A tryptophan displayed on a helix near the C-terminus is the most distinctive residue of the site considered here, on a methylated-DNA--[protein]-cysteine S-methyltransferase from Gammaproteobacteria. The designed partner is a three-helix minibinder of 63 residues. All structures and binding effects described below are computed, and none has been tested by experiment.

The target sequence is: MFYKAIIQTPLGKLGISTTCQLLTQLDFLTDDKALIQPNEEVLYDIVNQLNQYFKHPSFQFNISYQLQGTPFQKRVWQTLSKIPIQKTVSYGTLAKKLNTGARAIGNACRANPLPILIPCHRVVAQKNLGGYKGKEISIKKWLLNHESYSTVF

The starting binder is: QKELTDEEEERGFKFFVKYSKLHLDEVLATGSLESLREYLRRAAEKSPEAKAALDFYLAVMAQ

A model of the two together, with the target as the first chain:
Amino acid sequence: MFYKAIIQTPLGKLGISTTCQLLTQLDFLTDDKALIQPNEEVLYDIVNQLNQYFKHPSFQFNISYQLQGTPFQKRVWQTLSKIPIQKTVSYGTLAKKLNTGARAIGNACRANPLPILIPCHRVVAQKNLGGYKGKEISIKKWLLNHESYSTVF
Amino acid sequence: QKELTDEEEERGFKFFVKYSKLHLDEVLATGSLESLREYLRRAAEKSPEAKAALDFYLAVMAQ
């Protein structure tokens, strides 16, 4: 993946891709990636808004983006974008809403090209955030904690 | 790198969240986690919470 910028966040390095002044990809990267400073106005704006979100979890993004994916993926991502801060939705609830299965919702969430901005971290399993471990679930848990004013975890 | 038990990972995560938020301004201003990592390394000698956060960071987030 080609990144126009790579910035440091509390969650590690985040790669940023744009096409024609539109945000197309955010990726959590391994620590071995070199930082790449933003060098255009659109990249500065994206980075500033991400930093504002990390400082203030209720910051409302205003970033122009372009989603690339199947019609089903786009329907899922557009639905995720409507989940407000401090609210969560189960995979099963979304599956019912979109007339599909929970596994298909999970697959679309993992394929989310713009994490943080499109809040796939606000989709949770009914029982708990998961029996899964590692960096990916820890990022999800961090984002949920960051957005919660009360200590839910 | 040390593999963490489920309990160690959950406890380490809790304190990692605390410390990463305390050092947030420095991380964003410098573009580096070095201040957080160095703080945790020094604090771990006397703080079980800092030790847990450091172990979690090294095992999970620094991958």
């Amino acid at each position: 993946m080609f990144y126009k910028a790579i910035i440091q966040t509390p969650l590690g390095k985040l790669g940023i891709s744009t096409t024609c002044q539109l945000l197309t990809q955010l990726d959590f990267l391994t620590d071995d990636k070199a930082l790449i400073q933003p060098n255009e106005e659109v990249l500065y704006d994206i980075v500033n808004q991400l930093n504002q979100y990390f400082k203030h979890p209720s910051f409302q993004f205003n970033i122009s983006y372009q989603l690339q994916g199947t019609p089903f993926q786009k329907r899922v991502w557009q639905t995720l974008s409507k989940i407000p801060i401090q609210k969560t939705v189960s995979y099963g609830t979304l599956a019912k809403k979109l007339n599909t299965g929970a596994r298909a919702i999970g697959n679309a969430c993992r394929a989310n090209p713009l994490p943080i901005l499109i809040p796939c971290h606000r989709v949770v399993a009914q029982k708990n955030l998961g029996g899964y471990k590692g960096k990916e679930i820890s990022i999800k848990k961090w984002l949920l904690n960051h957005e919660s004013y009360s200590t839910v975890f | 790198q040390k593999e963490l038990t489920d309990e160690e990972e959950e406890r380490g995560f809790k304190f990692f969240v605390k410390y990463s938020k305390l050092h947030l301004d420095e991380v964003l201003a410098t573009g580096s986690l070095e201040s957080l990592r160095e703080y945790l390394r020094r604090a771990a000698e006397k703080s079980p919470e800092a030790k847990a956060a450091l172990d979690f960071y090294l095992a999970v987030m620094a991958q």

In the starting model, F13, F16, V17, S20 and K21 of the binder's first helix surround the tryptophan, W142. Farther along that helix, L24 rests on target P10 and F54, while the end of the third helix meets the target around L11, G134 and K135. Each mutant is made from the best design so far, the incumbent, and compared with it.

The first mutant, F13L, is predicted to be neutral, so the starting design remains the incumbent. In the first helix, the phenylalanine lies against target S138, K141 and W142, and leucine keeps K141 and W142. Binder L24 takes over the contact with target K55 from L28, and hydrogen bonds from binder E9 and K21 to target G134 and N145 disappear. A sizeable aliphatic group can apparently stand in for the ring.

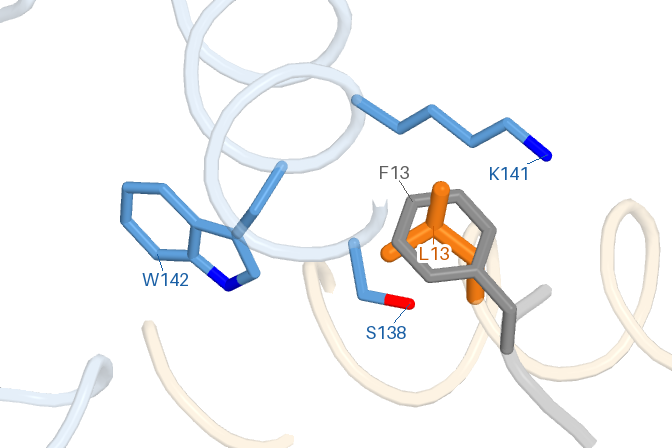
F13L is shown with target S138, K141 and W142, with the old side chain in gray, the new one in orange and target residues in blue. Throughout, dashed lines are the polar contacts of just the one model drawn; the text goes by what most predictions agree on, which may be fewer bonds.

With M61R, predicted binding is reduced, and the mutation is dropped. Near the end of the third helix, methionine packs against target L11 and K135, and its backbone hydrogen-bonds to K135. The mutant cannot be placed reliably on the target, but a positive charge would plausibly be unwelcome between a leucine and a lysine.

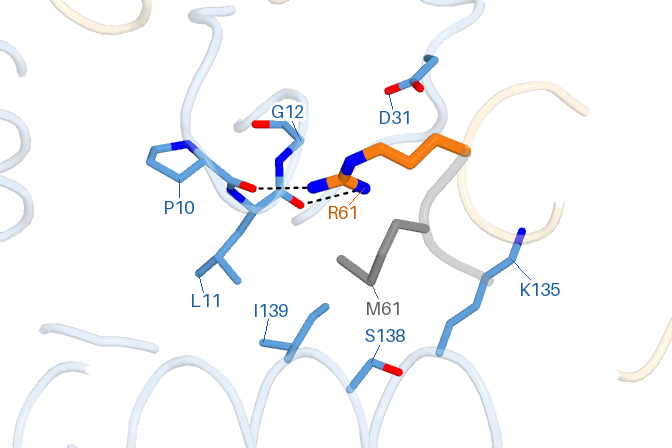
M61R is shown with target P10, L11, G12, D31, K135, S138 and I139.

F56L also lowers predicted affinity and is not kept. This third-helix phenylalanine only grazes target S138, and the leucine mutant has no dependable binding mode. So light a contact hardly explains the loss, and the ring may instead help to hold the binder's helices in position.

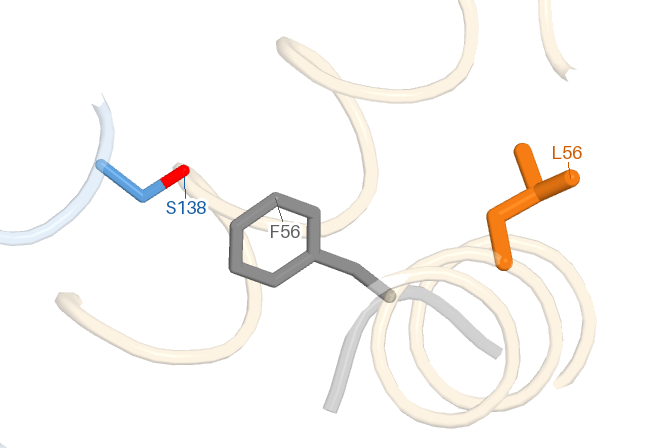
F56L is shown near target S138, with the mutant laid onto the earlier design's pose.

The mutation V60A is predicted to be deleterious and is set aside. Valine in the third helix sits against target G134 and K135, where the absence of a glycine side chain allows a close approach to the backbone. With alanine, the model settles on no clear complex, perhaps because a methyl group is too small to fill this space.

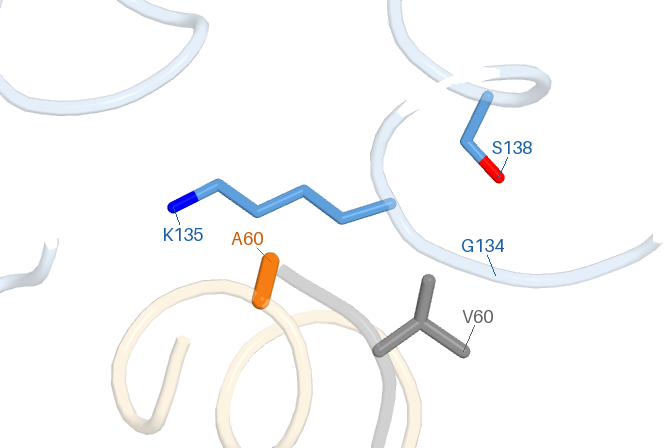
V60A is shown with target G134, K135 and S138, with the mutant laid onto the earlier design's pose.

At the same position, V60W is inferior by the score and leaves the incumbent in place. The valine's fit against target G134 and K135 again gives way to an uncertain placement. Since both a smaller and a much larger side chain fare worse, the likely requirement is a close match in size.

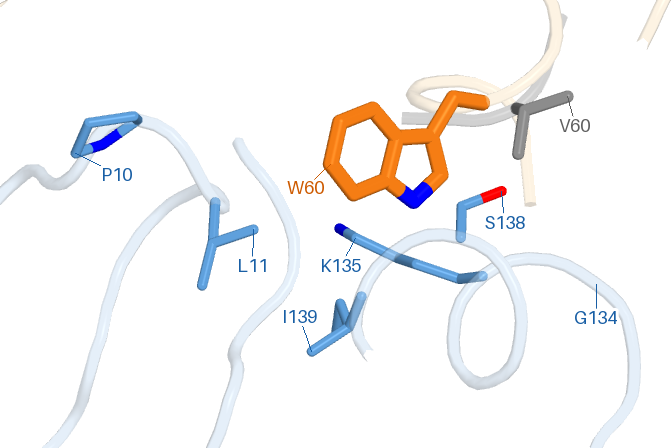
V60W is shown with target P10, L11, G134, K135, S138 and I139.

E49D improves predicted binding and becomes the incumbent. Neither glutamate nor aspartate at this third-helix position touches the target consistently, so contacts do not account for the gain. The mutation keeps the negative charge on a shorter side chain, and any benefit may arise within the binder.

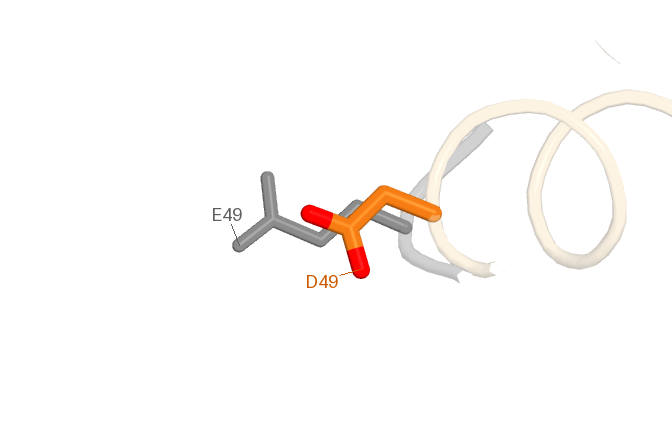
E49D is shown, with no target residue close enough to be drawn.

V60A is then made on the E49D background, where predicted affinity is much lower, and it is again discarded. Once the valine that meets target G134 and K135 is trimmed, no reliable complex emerges. The repeated loss supports the inference that this position needs more volume than alanine offers.

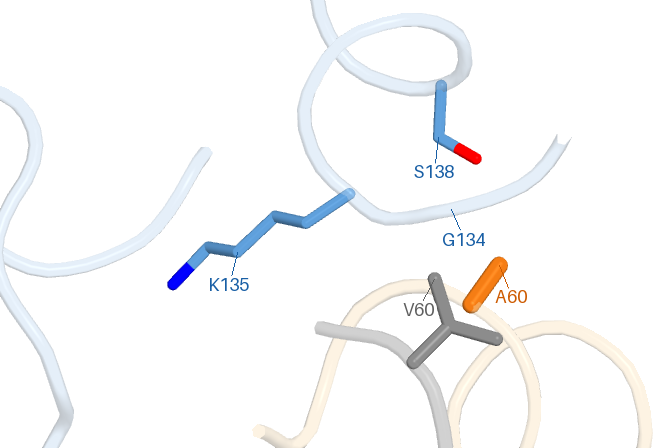
V60A is shown with target G134, K135 and S138.

The modelled interface deteriorates with V17A, which is not retained. Valine in the first helix packs against target W142, whereas alanine only brushes W142 and N145. Binder K21 also loses its hold on target W142 and H146, and a new backbone hydrogen bond from binder L4 to target K133 does not compensate. The smaller side chain seems to loosen the packing around the indole.

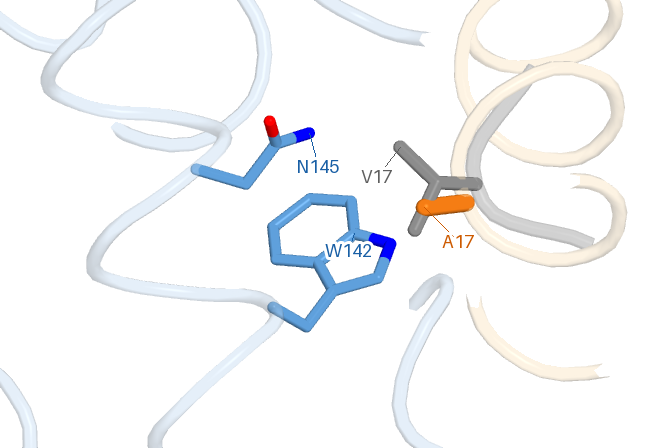
V17A is shown with target W142 and N145.

K21L sharply reduces predicted binding and is rejected. One helical turn beyond V17, the lysine lies along target W142 and H146, and the leucine mutant yields no trustworthy pose. Lysine can lay its methylene groups against aromatic rings while keeping its charged tip solvated, a combination that the shorter, branched leucine probably cannot reproduce.

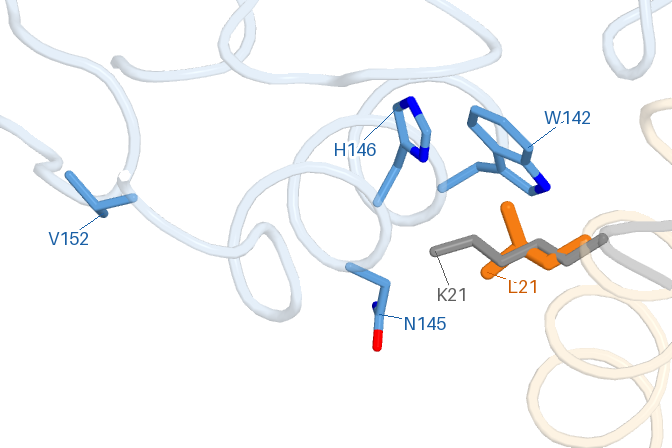
K21L is shown with target W142, N145, H146 and V152.

The neighboring mutation S20R is predicted to be strongly deleterious, and the incumbent stands. The first-helix serine hydrogen-bonds to target W142, whose indole NH is a natural partner for a hydroxyl oxygen. With arginine the binding mode is unresolved, but this side chain cannot accept such a bond and is probably too large for the space.

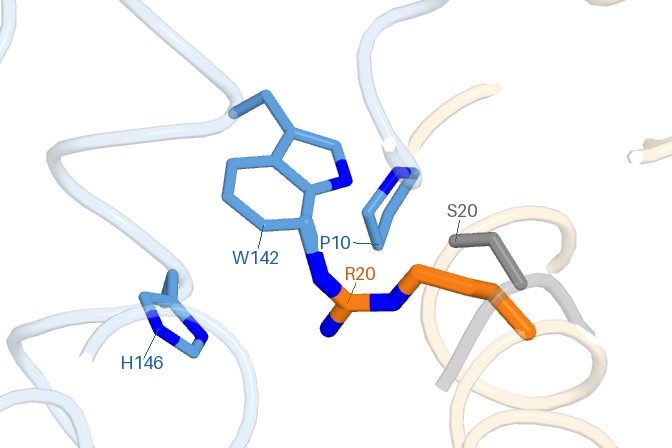
S20R is shown with target P10, W142 and H146.

For F13V, predicted affinity is lower, so phenylalanine stays. Valine keeps target K141 and W142 but gives up S138, which binder F56 now contacts, and binder L24 reaches target K55. Meanwhile, binder D6 and E9 lose target K133, and binder K21 loses W142. Leucine also gave up S138 without a penalty, so the likelier cause is valine's smaller size or its poorer suitability for a helix.

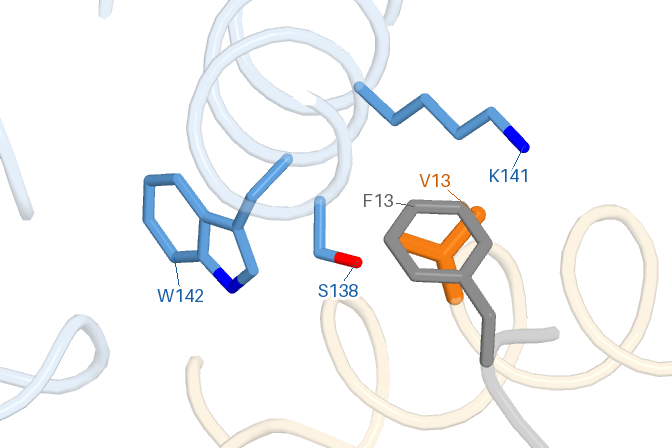
F13V is shown with target S138, K141 and W142.

L22F is inferior to the incumbent by the score and is abandoned. Neither side chain at this first-helix position makes a persistent contact with the target. However, binder K21 loses target H146, and binder Q63 loses its backbone hydrogen bond to target K135, suggesting that the added bulk disturbs the interface indirectly.

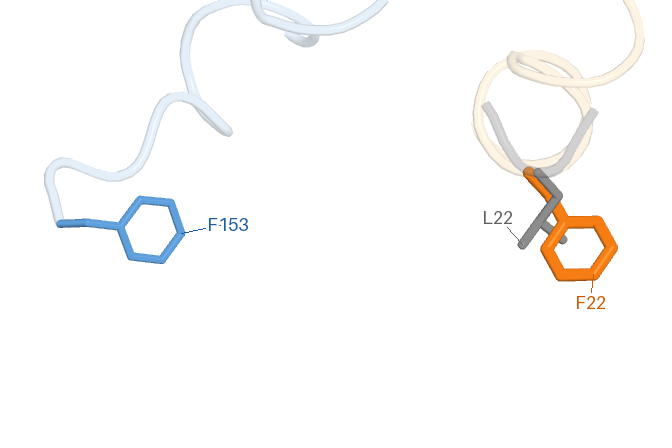
L22F is shown with target F153.

Predicted binding is reduced by Y57L, and the tyrosine is kept. From the third helix, it makes a marginal contact with target D31, which leucine does not maintain, although binder L24 gains target K55. Leucine has neither the reach nor the hydroxyl to engage an aspartate, though so faint a contact may be only part of the explanation.

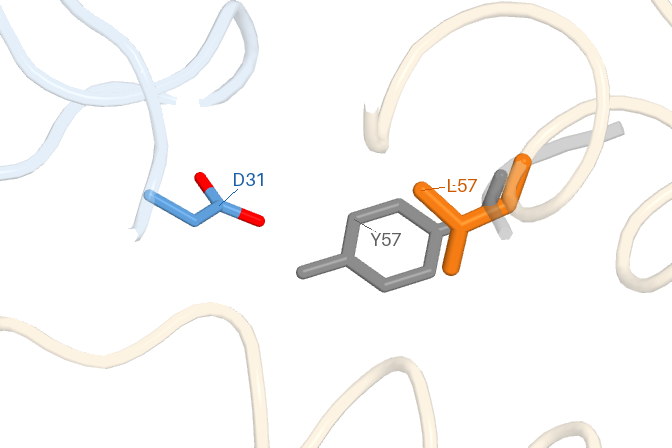
Y57L is shown with target D31.

With M61K, the modelled interface deteriorates severely, and the mutation is not adopted. Methionine's packing against target L11 and K135 and its backbone hydrogen bond to K135 give way to an ill-defined complex. Lysine resembles methionine in being long and unbranched, so this result and that of M61R point to positive charge as the likely problem.

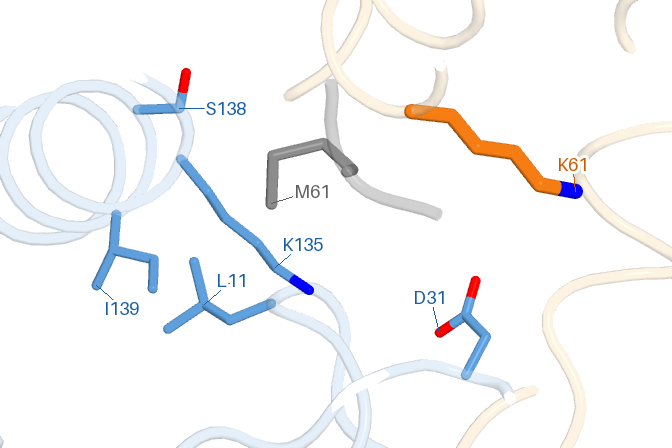
M61K is shown with target L11, D31, K135, S138 and I139.

H23F is superior by the score and joins E49D in the new incumbent. Neither histidine nor phenylalanine at this first-helix position has a stable contact with the target here, leaving the gain without a direct explanation. The more hydrophobic ring may pack better within the binder.

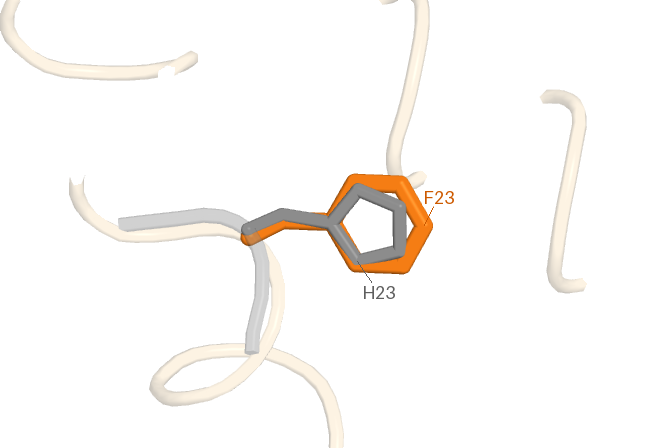
H23F is shown, with no target residue close enough to be drawn.

E3N leaves predicted binding essentially unchanged and is not carried forward. The position lies in the binder's N-terminal loop, where neither residue engages the target steadily, and its charge appears to matter little.

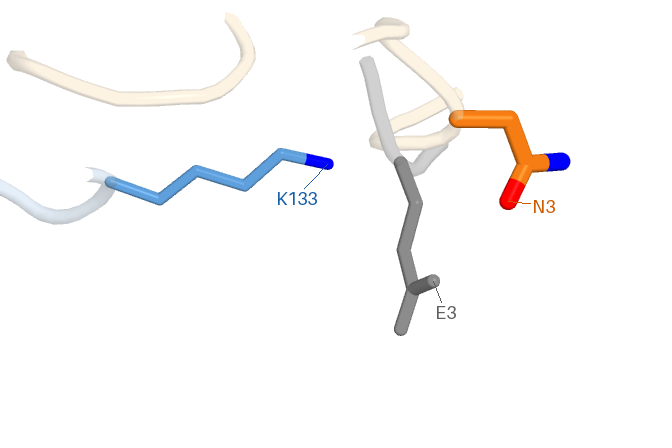
E3N is shown with target K133.

E34M is predicted to be highly beneficial and becomes the incumbent. The residue lies in the loop before the second helix and has no lasting target contact as either glutamate or methionine, but the first helix changes its contacts. Binder S20 now packs on target P10, and binder F23 and L28 on target Q8. In exchange, binder V17 leaves target W142, and binder L28 leaves target N51 and F54. The methionine may act indirectly, helping the first helix settle against the target's N-terminal strand and loop.

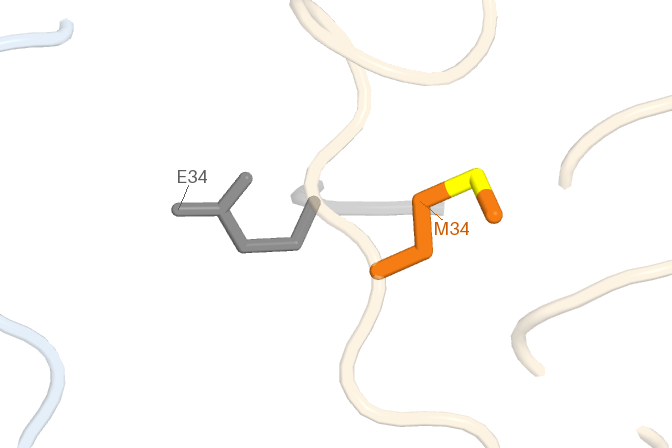
E34M is shown with the old binder laid onto the new pose and no target residue close enough to be drawn.

The best design overall carries H23F, E34M and E49D. Its predicted binding is greatly improved over the start, and its interface is modelled with confidence.

Its sequence is: QKELTDEEEERGFKFFVKYSKLFLDEVLATGSLMSLREYLRRAAEKSPDAKAALDFYLAVMAQ

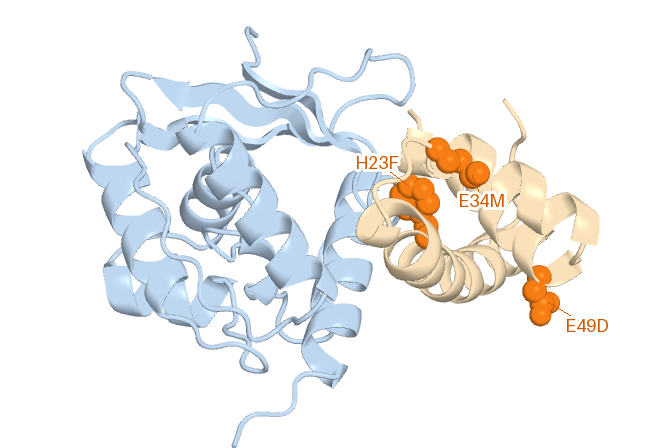
The final complex is shown with the target in pale blue, the binder in pale orange and the side chains that differ from the start as orange spheres.

The predictions favor a binder that encloses target W142, with a large hydrophobic residue at position 13 (phenylalanine or leucine), a small hydrogen-bonding serine at 20 and a long lysine at 21 that also reaches target H146. Binder F16 adds to this enclosure, though it was never varied. Valine is preferred to alanine at 17, even though its contact with W142 does not persist in the final model. Next to this cluster, hydrophobic F23, L24 and L28 on the binder together cover target Q8, T9, P10, F54 and K55.

On the third helix, the models favor a compact valine at 60 against target G134 and K135, an uncharged methionine at 61 against target L11 and I139, and aromatic residues at 56 and 57. Polar contacts complete the final interface: binder D6 forms a salt bridge with target K133, while binder R37, Y57 and the backbone of A62 engage target D31. The predictions argue against positive charge at 61, arginine at 20, leucine at 21, valine at 13, added bulk at 22 and a large change of size at 60. Positions away from the direct contacts also deserve attention, since every predicted improvement comes from a residue that has no steady contact with the target when it is introduced.